# Designing a minibinder for a Sphingomonas pentapeptide repeat protein

The target is a pentapeptide repeat-containing protein from Sphingomonas sp. ID1715, possibly a single domain of it.

Target sequence: MALALGGKAARDEWSASRQGWITNGEPRVELESLAFSGEDLRGFDFSRCRFNHCEFKSCDLRDVDFSQSIFRDCDLSGSNIKGASFYLADLAHDKNVLVGLRFDQTTNMELN

Starting binder: MSKKKVTHRFRSKDTGLSKEELKKALNKAAKELKKLIVSDDVRLALKFGKDEDGNDYVEISITN

Predicted starting complex, target first:
Amino acid sequence: MALALGGKAARDEWSASRQGWITNGEPRVELESLAFSGEDLRGFDFSRCRFNHCEFKSCDLRDVDFSQSIFRDCDLSGSNIKGASFYLADLAHDKNVLVGLRFDQTTNMELN
Amino acid sequence: MSKKKVTHRFRSKDTGLSKEELKKALNKAAKELKKLIVSDDVRLALKFGKDEDGNDYVEISITN
Repeated sequence: MALALGGKAARDEWSASRQGWITNGEPRVELESLAFSGEDLRGFDFSRCRFNHCEFKSCDLRDVDFSQSIFRDCDLSGSNIKGASFYLADLAHDKNVLVGLRFDQTTNMELN
Repeated sequence: MSKKKVTHRFRSKDTGLSKEELKKALNKAAKELKKLIVSDDVRLALKFGKDEDGNDYVEISITN
């Protein structure tokens, strides 16, 4: 399922749909070659996703739930990850670009 | 207004790390680095890779 790049209402609907999918045991959502650079994605439920070749450059990722997600060849450079959760996420891929991240003690980096 | 950059690389050959131990070392280092550099303008960089000998590594950099 492709993510529509809309306003805050589209983000809220995405998060609500994600909760329904997780509850019903849906497989991990695959997101391919999406570019979010400069977007405000605060509070998005991106848990249990697989991101392939996705760009999150200079995004506001505060309070985003990336728990249990897999990142392959993704660029998160310059993004704000304060309050975001990478609990059990897999970031260990040498083509991921993870530089210039704004973080603090609220960022959960308990990786898989 | 001093600018600091702290960088450290953890390699499996240096510690005998399994995947689990590498994950634990990364988490511990990140917590300690955050405690040492408490400011609103602190940036993190993570780099995963394999060195020339095929050993997994993670490199953690913090700048303010």

All structures and changes in binding described here come from computation, not from experiment.

## Phe48→Leu

Replacing the binder's Phe48 with leucine gives a design that ranks worse than the starting sequence, our first reference. Phe48, on the second strand, rests against the target's Leu91, Ala92 and Leu98, whereas the variant cannot be placed reliably on the target. Leucine is also hydrophobic, but it may lack the reach and broad face needed to cover this patch.

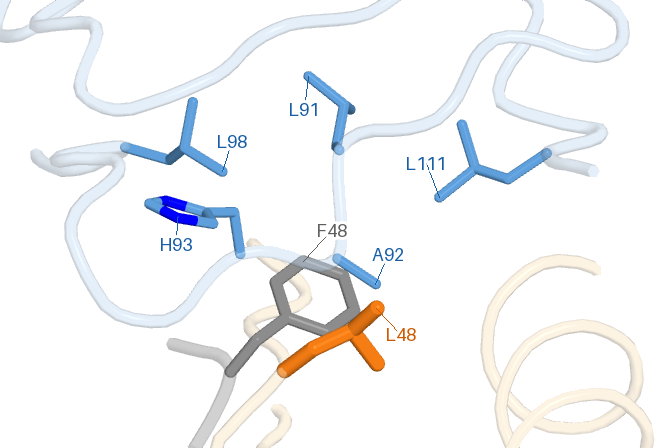
Phe48→Leu laid onto the earlier pose, with the old side chain in gray, the new one in orange, and target residues including Leu91, Ala92 and Leu98 in blue. Dashes in these pictures mark polar contacts in a single prediction; the text follows the consensus of the predictions, so the two can differ.

## Lys34→Met

With methionine at binder position 34, the design ranks about the same as the reference. The lysine, on the first helix, only grazes the target's Asp104, and methionine brushes Asp104 and Gln105. Such glancing contact suggests that the positive charge contributes little here, despite the nearby acid. Lys34 stays.

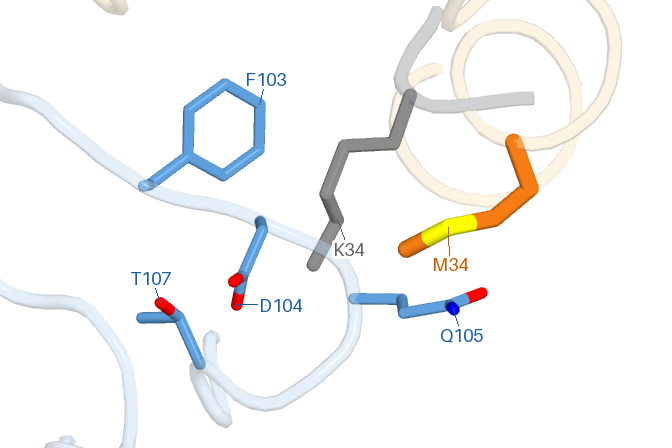
Lys34→Met beside the target's Phe103, Asp104, Gln105 and Thr107.

## Leu46→Phe

The Leu46→Phe design is predicted to bind more weakly. The binder's Leu46, on the second strand, meets the target's Leu98 through both a backbone hydrogen bond and side-chain packing. With phenylalanine, no dependable binding mode emerges. A rigid ring may be too bulky for a spot where the two backbones must lie close together.

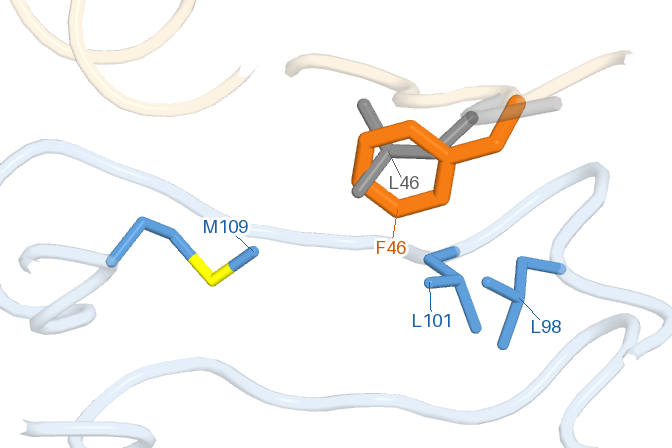
Leu46→Phe with the target's Leu98, Leu101 and Met109.

## Arg43→Lys

Swapping the binder's Arg43 for lysine leaves the ranking essentially unchanged. Arginine lies against the target's Gly100 and Arg102, which brings like charges close together. Lysine keeps both contacts without that close approach of charges, yet brings no clear benefit. The long aliphatic stem they share may matter more than the tip, and the reference keeps arginine.

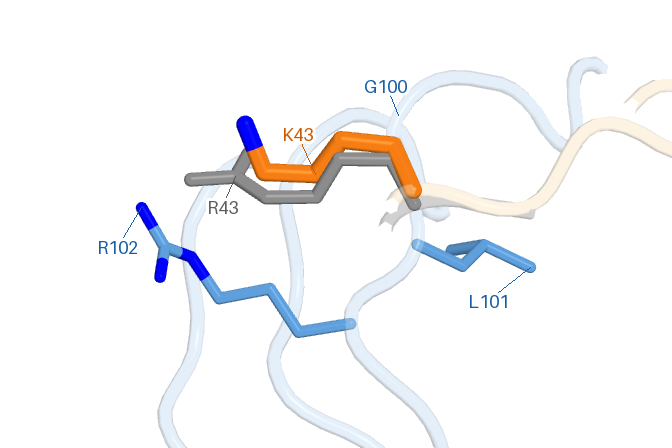
Arg43→Lys next to the target's Gly100, Leu101 and Arg102.

## Thr7→Ile

Isoleucine in place of the binder's Thr7 underperforms in silico. This first-strand threonine has no lasting contact with the target, yet the variant's placement becomes uncertain. The contacts do not explain why, although an effect on the binder's own fold is possible.

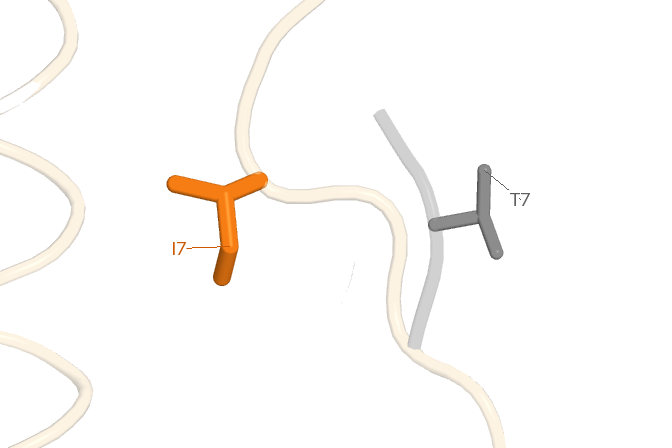
Thr7→Ile laid onto the earlier pose, with no target residue near enough to draw.

## Asn55→Asp

The Asn55→Asp design ranks far better and becomes the reference. Neither residue at this position on the binder's third strand makes steady contact with the target, but new interactions appear elsewhere. The binder's Asn27 hydrogen-bonds to the backbone of the target's Leu111, while its Ile37 and Leu44 settle against the target's Phe103 and Met109, respectively.

The effect therefore seems indirect. Aspartate is nearly the same shape as asparagine, and its negative charge might steady this lysine-rich binder, though the contacts cannot establish that.

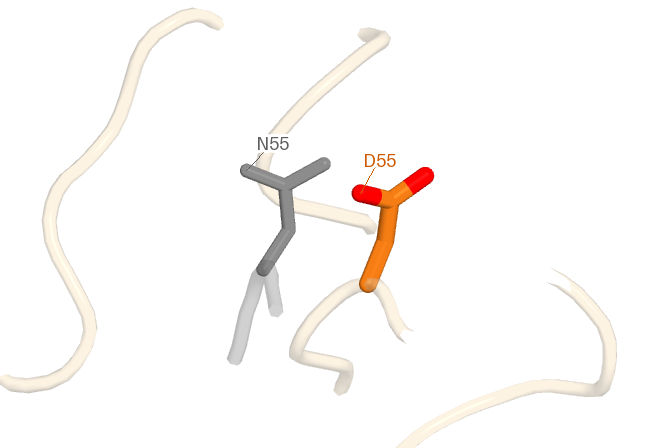
Asn55→Asp, with no target residue close enough to be shown.

## Val42→His

Histidine at binder position 42 is expected to make a weaker binder than the Asp55 reference. Val42, in the loop leading into the second strand, sits against the target's Phe103 and shares a backbone hydrogen bond with it. Histidine loses that bond and only skims the target's Leu101, Arg102 and Phe103. A new contact between binder Leu46 and target Met109 does not make up the difference. The larger, more polar ring probably fits less snugly than valine.

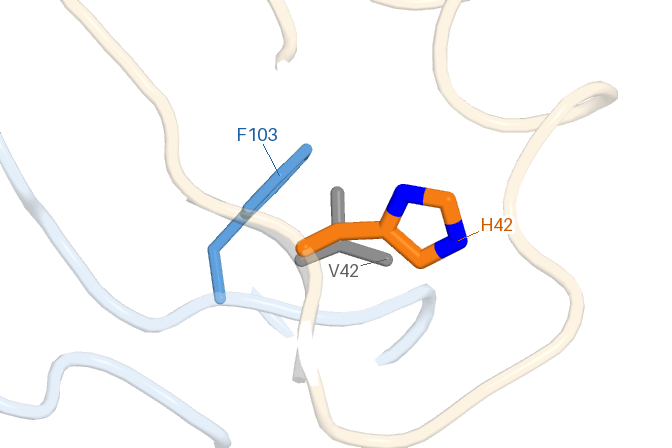
Val42→His beside the target's Phe103.

## Phe48→Met

Changing the binder's Phe48 to methionine makes the design rank far worse. Where phenylalanine covers the target's Leu91, Ala92 and Leu98, methionine leaves the complex without a trustworthy arrangement. Together with the leucine result, this suggests that hydrophobicity alone is not enough and that the flat, rigid ring matters.

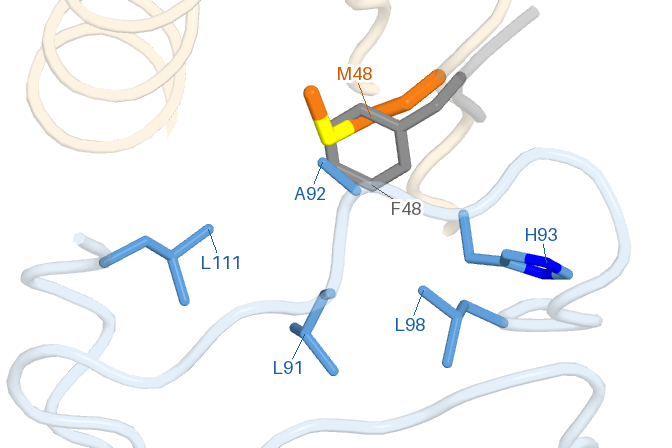
Phe48→Met among the target's Leu91, Ala92, His93, Leu98 and Leu111.

## Leu44→Glu

The Leu44→Glu design is predicted to bind much more weakly. The binder's Leu44 is central to the second strand: its backbone hydrogen-bonds with the target's Gly100 and Leu101, and its side chain nestles among Leu101, Phe103 and Met109. The glutamate variant has no convincing bound structure. Burying a charge among these nonpolar groups would mean giving up water with little in return, a likely reason for the drop.

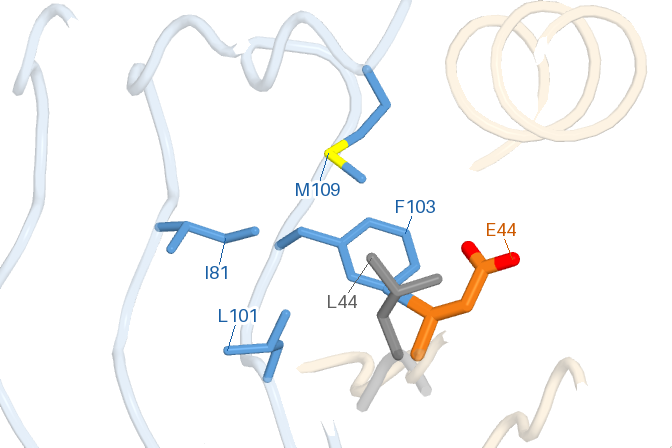
Leu44→Glu with the target's Ile81, Leu101, Phe103 and Met109.

## Ala45→Gly

Glycine in place of the binder's Ala45 outperforms the reference in silico and is carried forward. Alanine's methyl group leans on the target's Val99, while glycine makes only faint contact with Leu98 and Val99.

The binder's helix also rearranges its contacts. Leu26 and Asn27 now meet the target's Met109, and Asn27 moves its hydrogen bond from the backbone of Leu111 to that of Met109. Meanwhile, binder Lys34 loses a hydrogen bond to the backbone of target Thr107, and binder Ile37 leaves target Phe103. Removing the methyl may give the strand room or flexibility that lets the whole binder seat better.

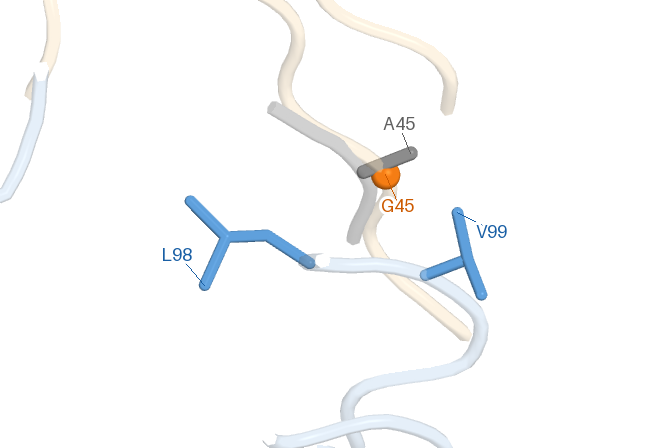
Ala45→Gly opposite the target's Leu98 and Val99.

## Arg43→Gly

A glycine at binder position 43 ranks far worse than the new reference. Here Arg43 hydrogen-bonds to the backbone of the target's Gly100 and lies along Gly100 and Arg102. Glycine removes the repulsion from Arg102, but the binder no longer finds a well-defined position. Since lysine was tolerated, the position plausibly needs a long side chain for packing, or a residue that holds a strand's shape better than glycine.

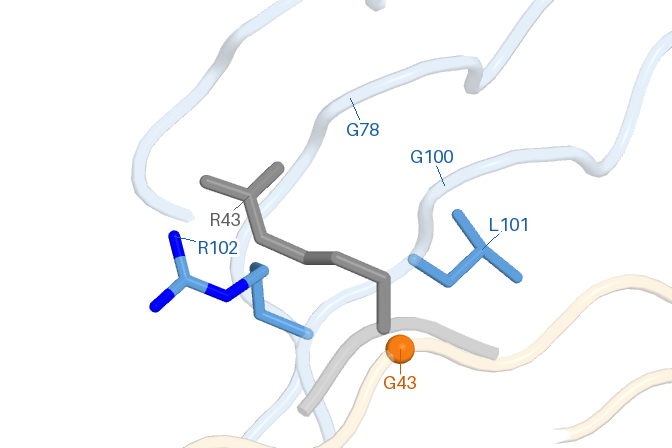
Arg43→Gly near the target's Gly78, Gly100, Leu101 and Arg102.

## Leu44→Tyr

With tyrosine replacing Leu44, the design is expected to be a much weaker binder. In the reference, this leucine pairs its backbone with the target's Gly100 and Leu101 and tucks against Leu101 and Phe103. No reliable complex is predicted with tyrosine, which adds both bulk and a hydroxyl group. Along with glutamate, it points to a site that prefers a medium-sized, wholly nonpolar side chain.

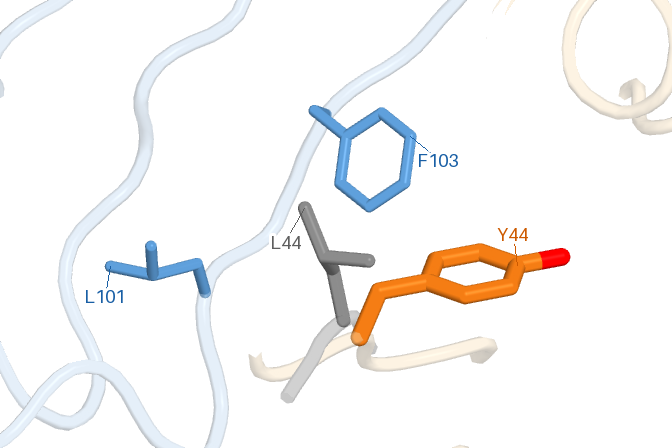
Leu44→Tyr beside the target's Leu101 and Phe103.

## Leu46→Ile

The Leu46→Ile design is predicted to bind more tightly and takes over as the reference. Isoleucine keeps both the backbone hydrogen bond and the packing with the target's Leu98. The changes lie nearby: binder Leu44 regains target Met109, binder Ala30 meets target Phe103, and binder Leu26 moves from Met109 to the target's Leu111.

Isoleucine branches at its beta carbon, a shape that favors strands. It may firm up the pairing without the bulk that phenylalanine brought to this position.

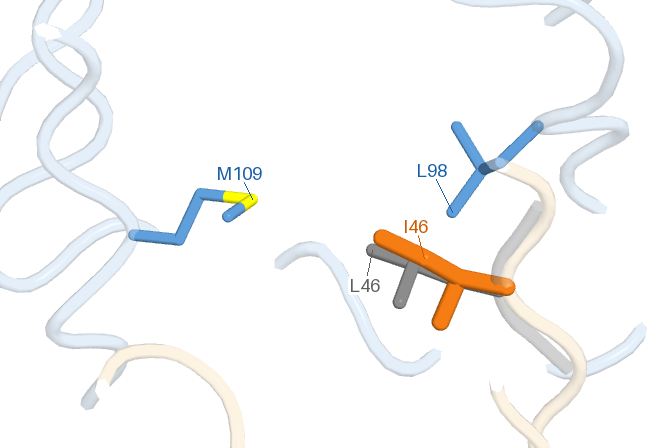
Leu46→Ile with the target's Leu98 and Met109.

## Leu26→Val

Shortening the binder's Leu26 to valine makes no appreciable difference to the ranking. Both side chains reach the target's Leu111 from the first helix, although binder Leu44 loses touch with target Met109 in the variant. This spot appears to accept either size of aliphatic residue. Leu26 is retained.

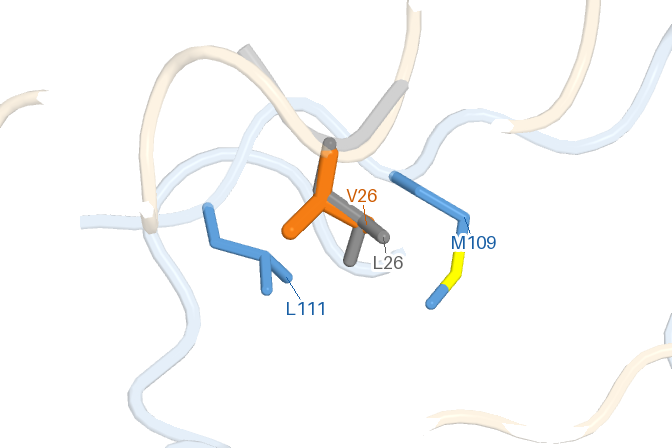
Leu26→Val near the target's Met109 and Leu111.

## Val42→Asp

Aspartate at binder position 42 underperforms by a wide margin in silico. Valine's packing against the target's Phe103 gives way to marginal contact with Leu101 and Phe103, and the binder shifts on the target. Its Val38 now reaches Phe103, and its Asp40 forms a salt bridge with the target's Lys82. However, binder Asn27 loses its hydrogen bond and packing with Met109, and binder Ala30 leaves Phe103. A carboxylate is probably a poor partner for this aromatic surface, and the new salt bridge does not compensate.

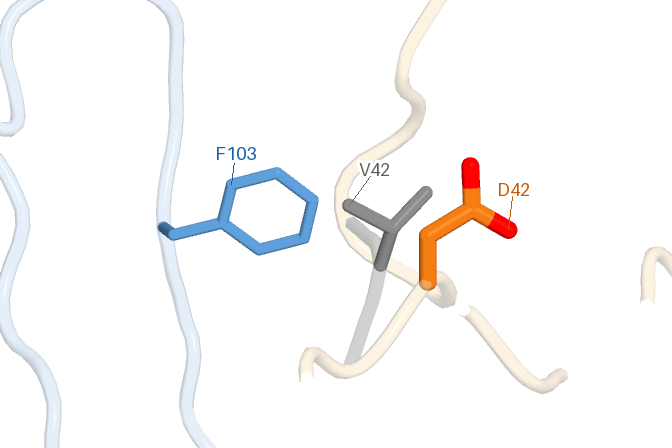
Val42→Asp next to the target's Phe103.

## Phe48→Met alongside Gly45 and Ile46

Tried on the current reference, Phe48→Met again ranks far worse. By now the binder's Phe48 has the target's Ala92 as its only steady partner, yet methionine still leaves the bound structure in doubt. The ring seems to matter more than that modest contact implies, perhaps because it also supports the binder's own fold.

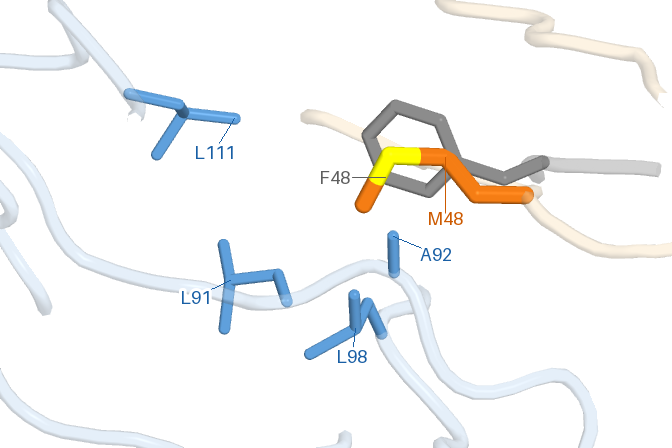
Phe48→Met with the target's Leu91, Ala92, Leu98 and Leu111.

## Gly45→Met

The Gly45→Met design is expected to bind far more weakly. Methionine makes real contact with the target's Val99, which glycine hardly reaches, but the helix changes its grip. Binder Asn27 abandons target Met109 for the backbone of Leu111, and binder Ala30 loses target Phe103. The binder's Lys23 gains contact with the target's Asn112, and its Lys34 hydrogen-bonds to the backbone of Thr107.

This partly restores the pattern seen with alanine at position 45. Both results suggest that a side chain here holds the binder in a less favorable position, even though it adds local contact.

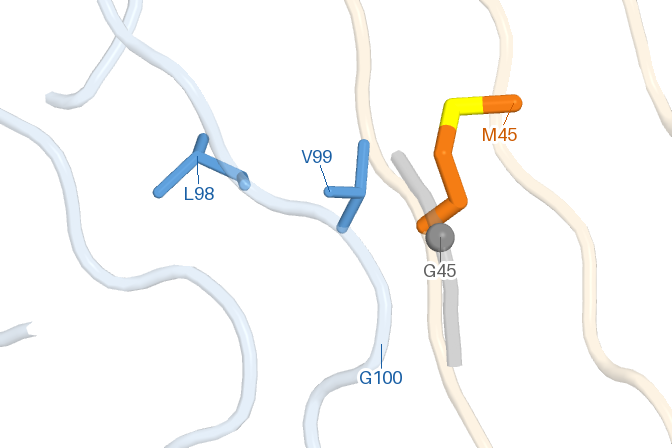
Gly45→Met opposite the target's Leu98, Val99 and Gly100.

## Val42→Leu

Leucine in place of the binder's Val42 ranks far worse. Valine fits against the target's Phe103, while the leucine variant yields no credible placement. Polarity could account for histidine and aspartate, but not for leucine. All three lack valine's compact, beta-branched shape, which may be what this entry to the strand requires.

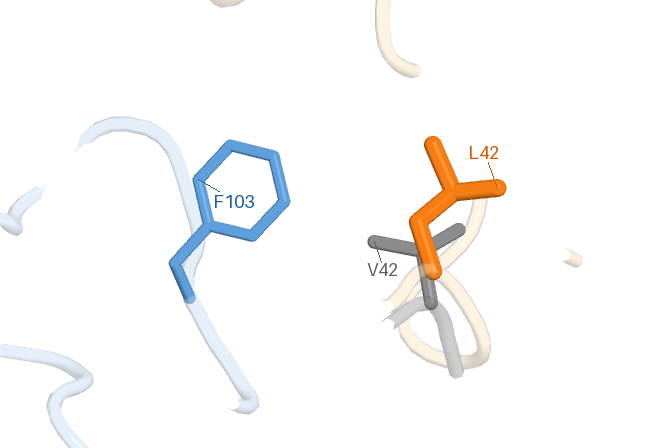
Val42→Leu beside the target's Phe103.

## What this target wants from a binder

The best design carries Asn55→Asp, Ala45→Gly and Leu46→Ile. It ranks far better than the starting binder, and its interface is predicted with confidence.

Final binder: MSKKKVTHRFRSKDTGLSKEELKKALNKAAKELKKLIVSDDVRLGIKFGKDEDGDDYVEISITN

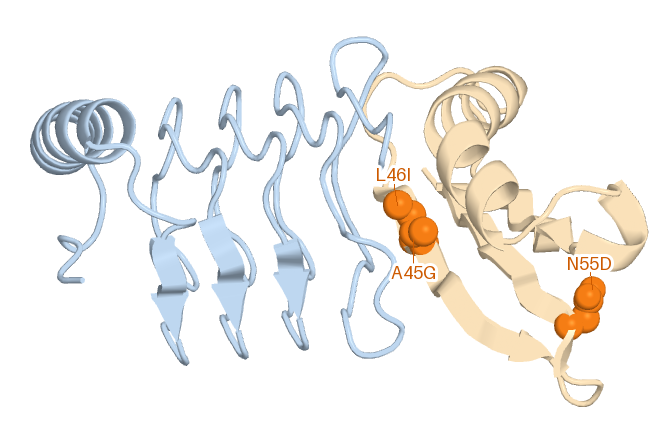
The whole final complex, with the target in pale blue, the binder in pale orange and the side chains that differ from the start as orange spheres.

The predictions favor a binder whose second strand pairs with the target's backbone at Leu98, Gly100 and Leu101 and presents closely fitting nonpolar side chains. On the binder, that means compact Val42 against target Phe103, Leu44 among Leu101, Phe103 and Met109, Ile46 against Leu98, and aromatic Phe48 at Ala92. Between them, position 43 does well with a long arginine or lysine, and position 45 does best with no side chain.

The binder's first helix supports the strand in the model. Its Asn27 hydrogen-bonds to the backbone of target Met109, its Lys31 does so with Gln105 and Thr107, and its Ala30 joins Ile62 of the third strand against target Phe103. Binder Asp41 adds a salt bridge to target Arg102. None of these positions was varied, while helix positions 26 and 34 each tolerate the substitution tried. Away from the interface, the predictions prefer aspartate at 55 and threonine over isoleucine at 7.

The computed results argue against negative charge at binder positions 42 and 44, aromatic rings at 42, 44 and 46, glycine at 43 and bulk at 45. Even mild hydrophobic swaps, such as leucine at 42 or leucine or methionine at 48, are predicted to weaken binding, so shape appears to count as much as hydrophobicity.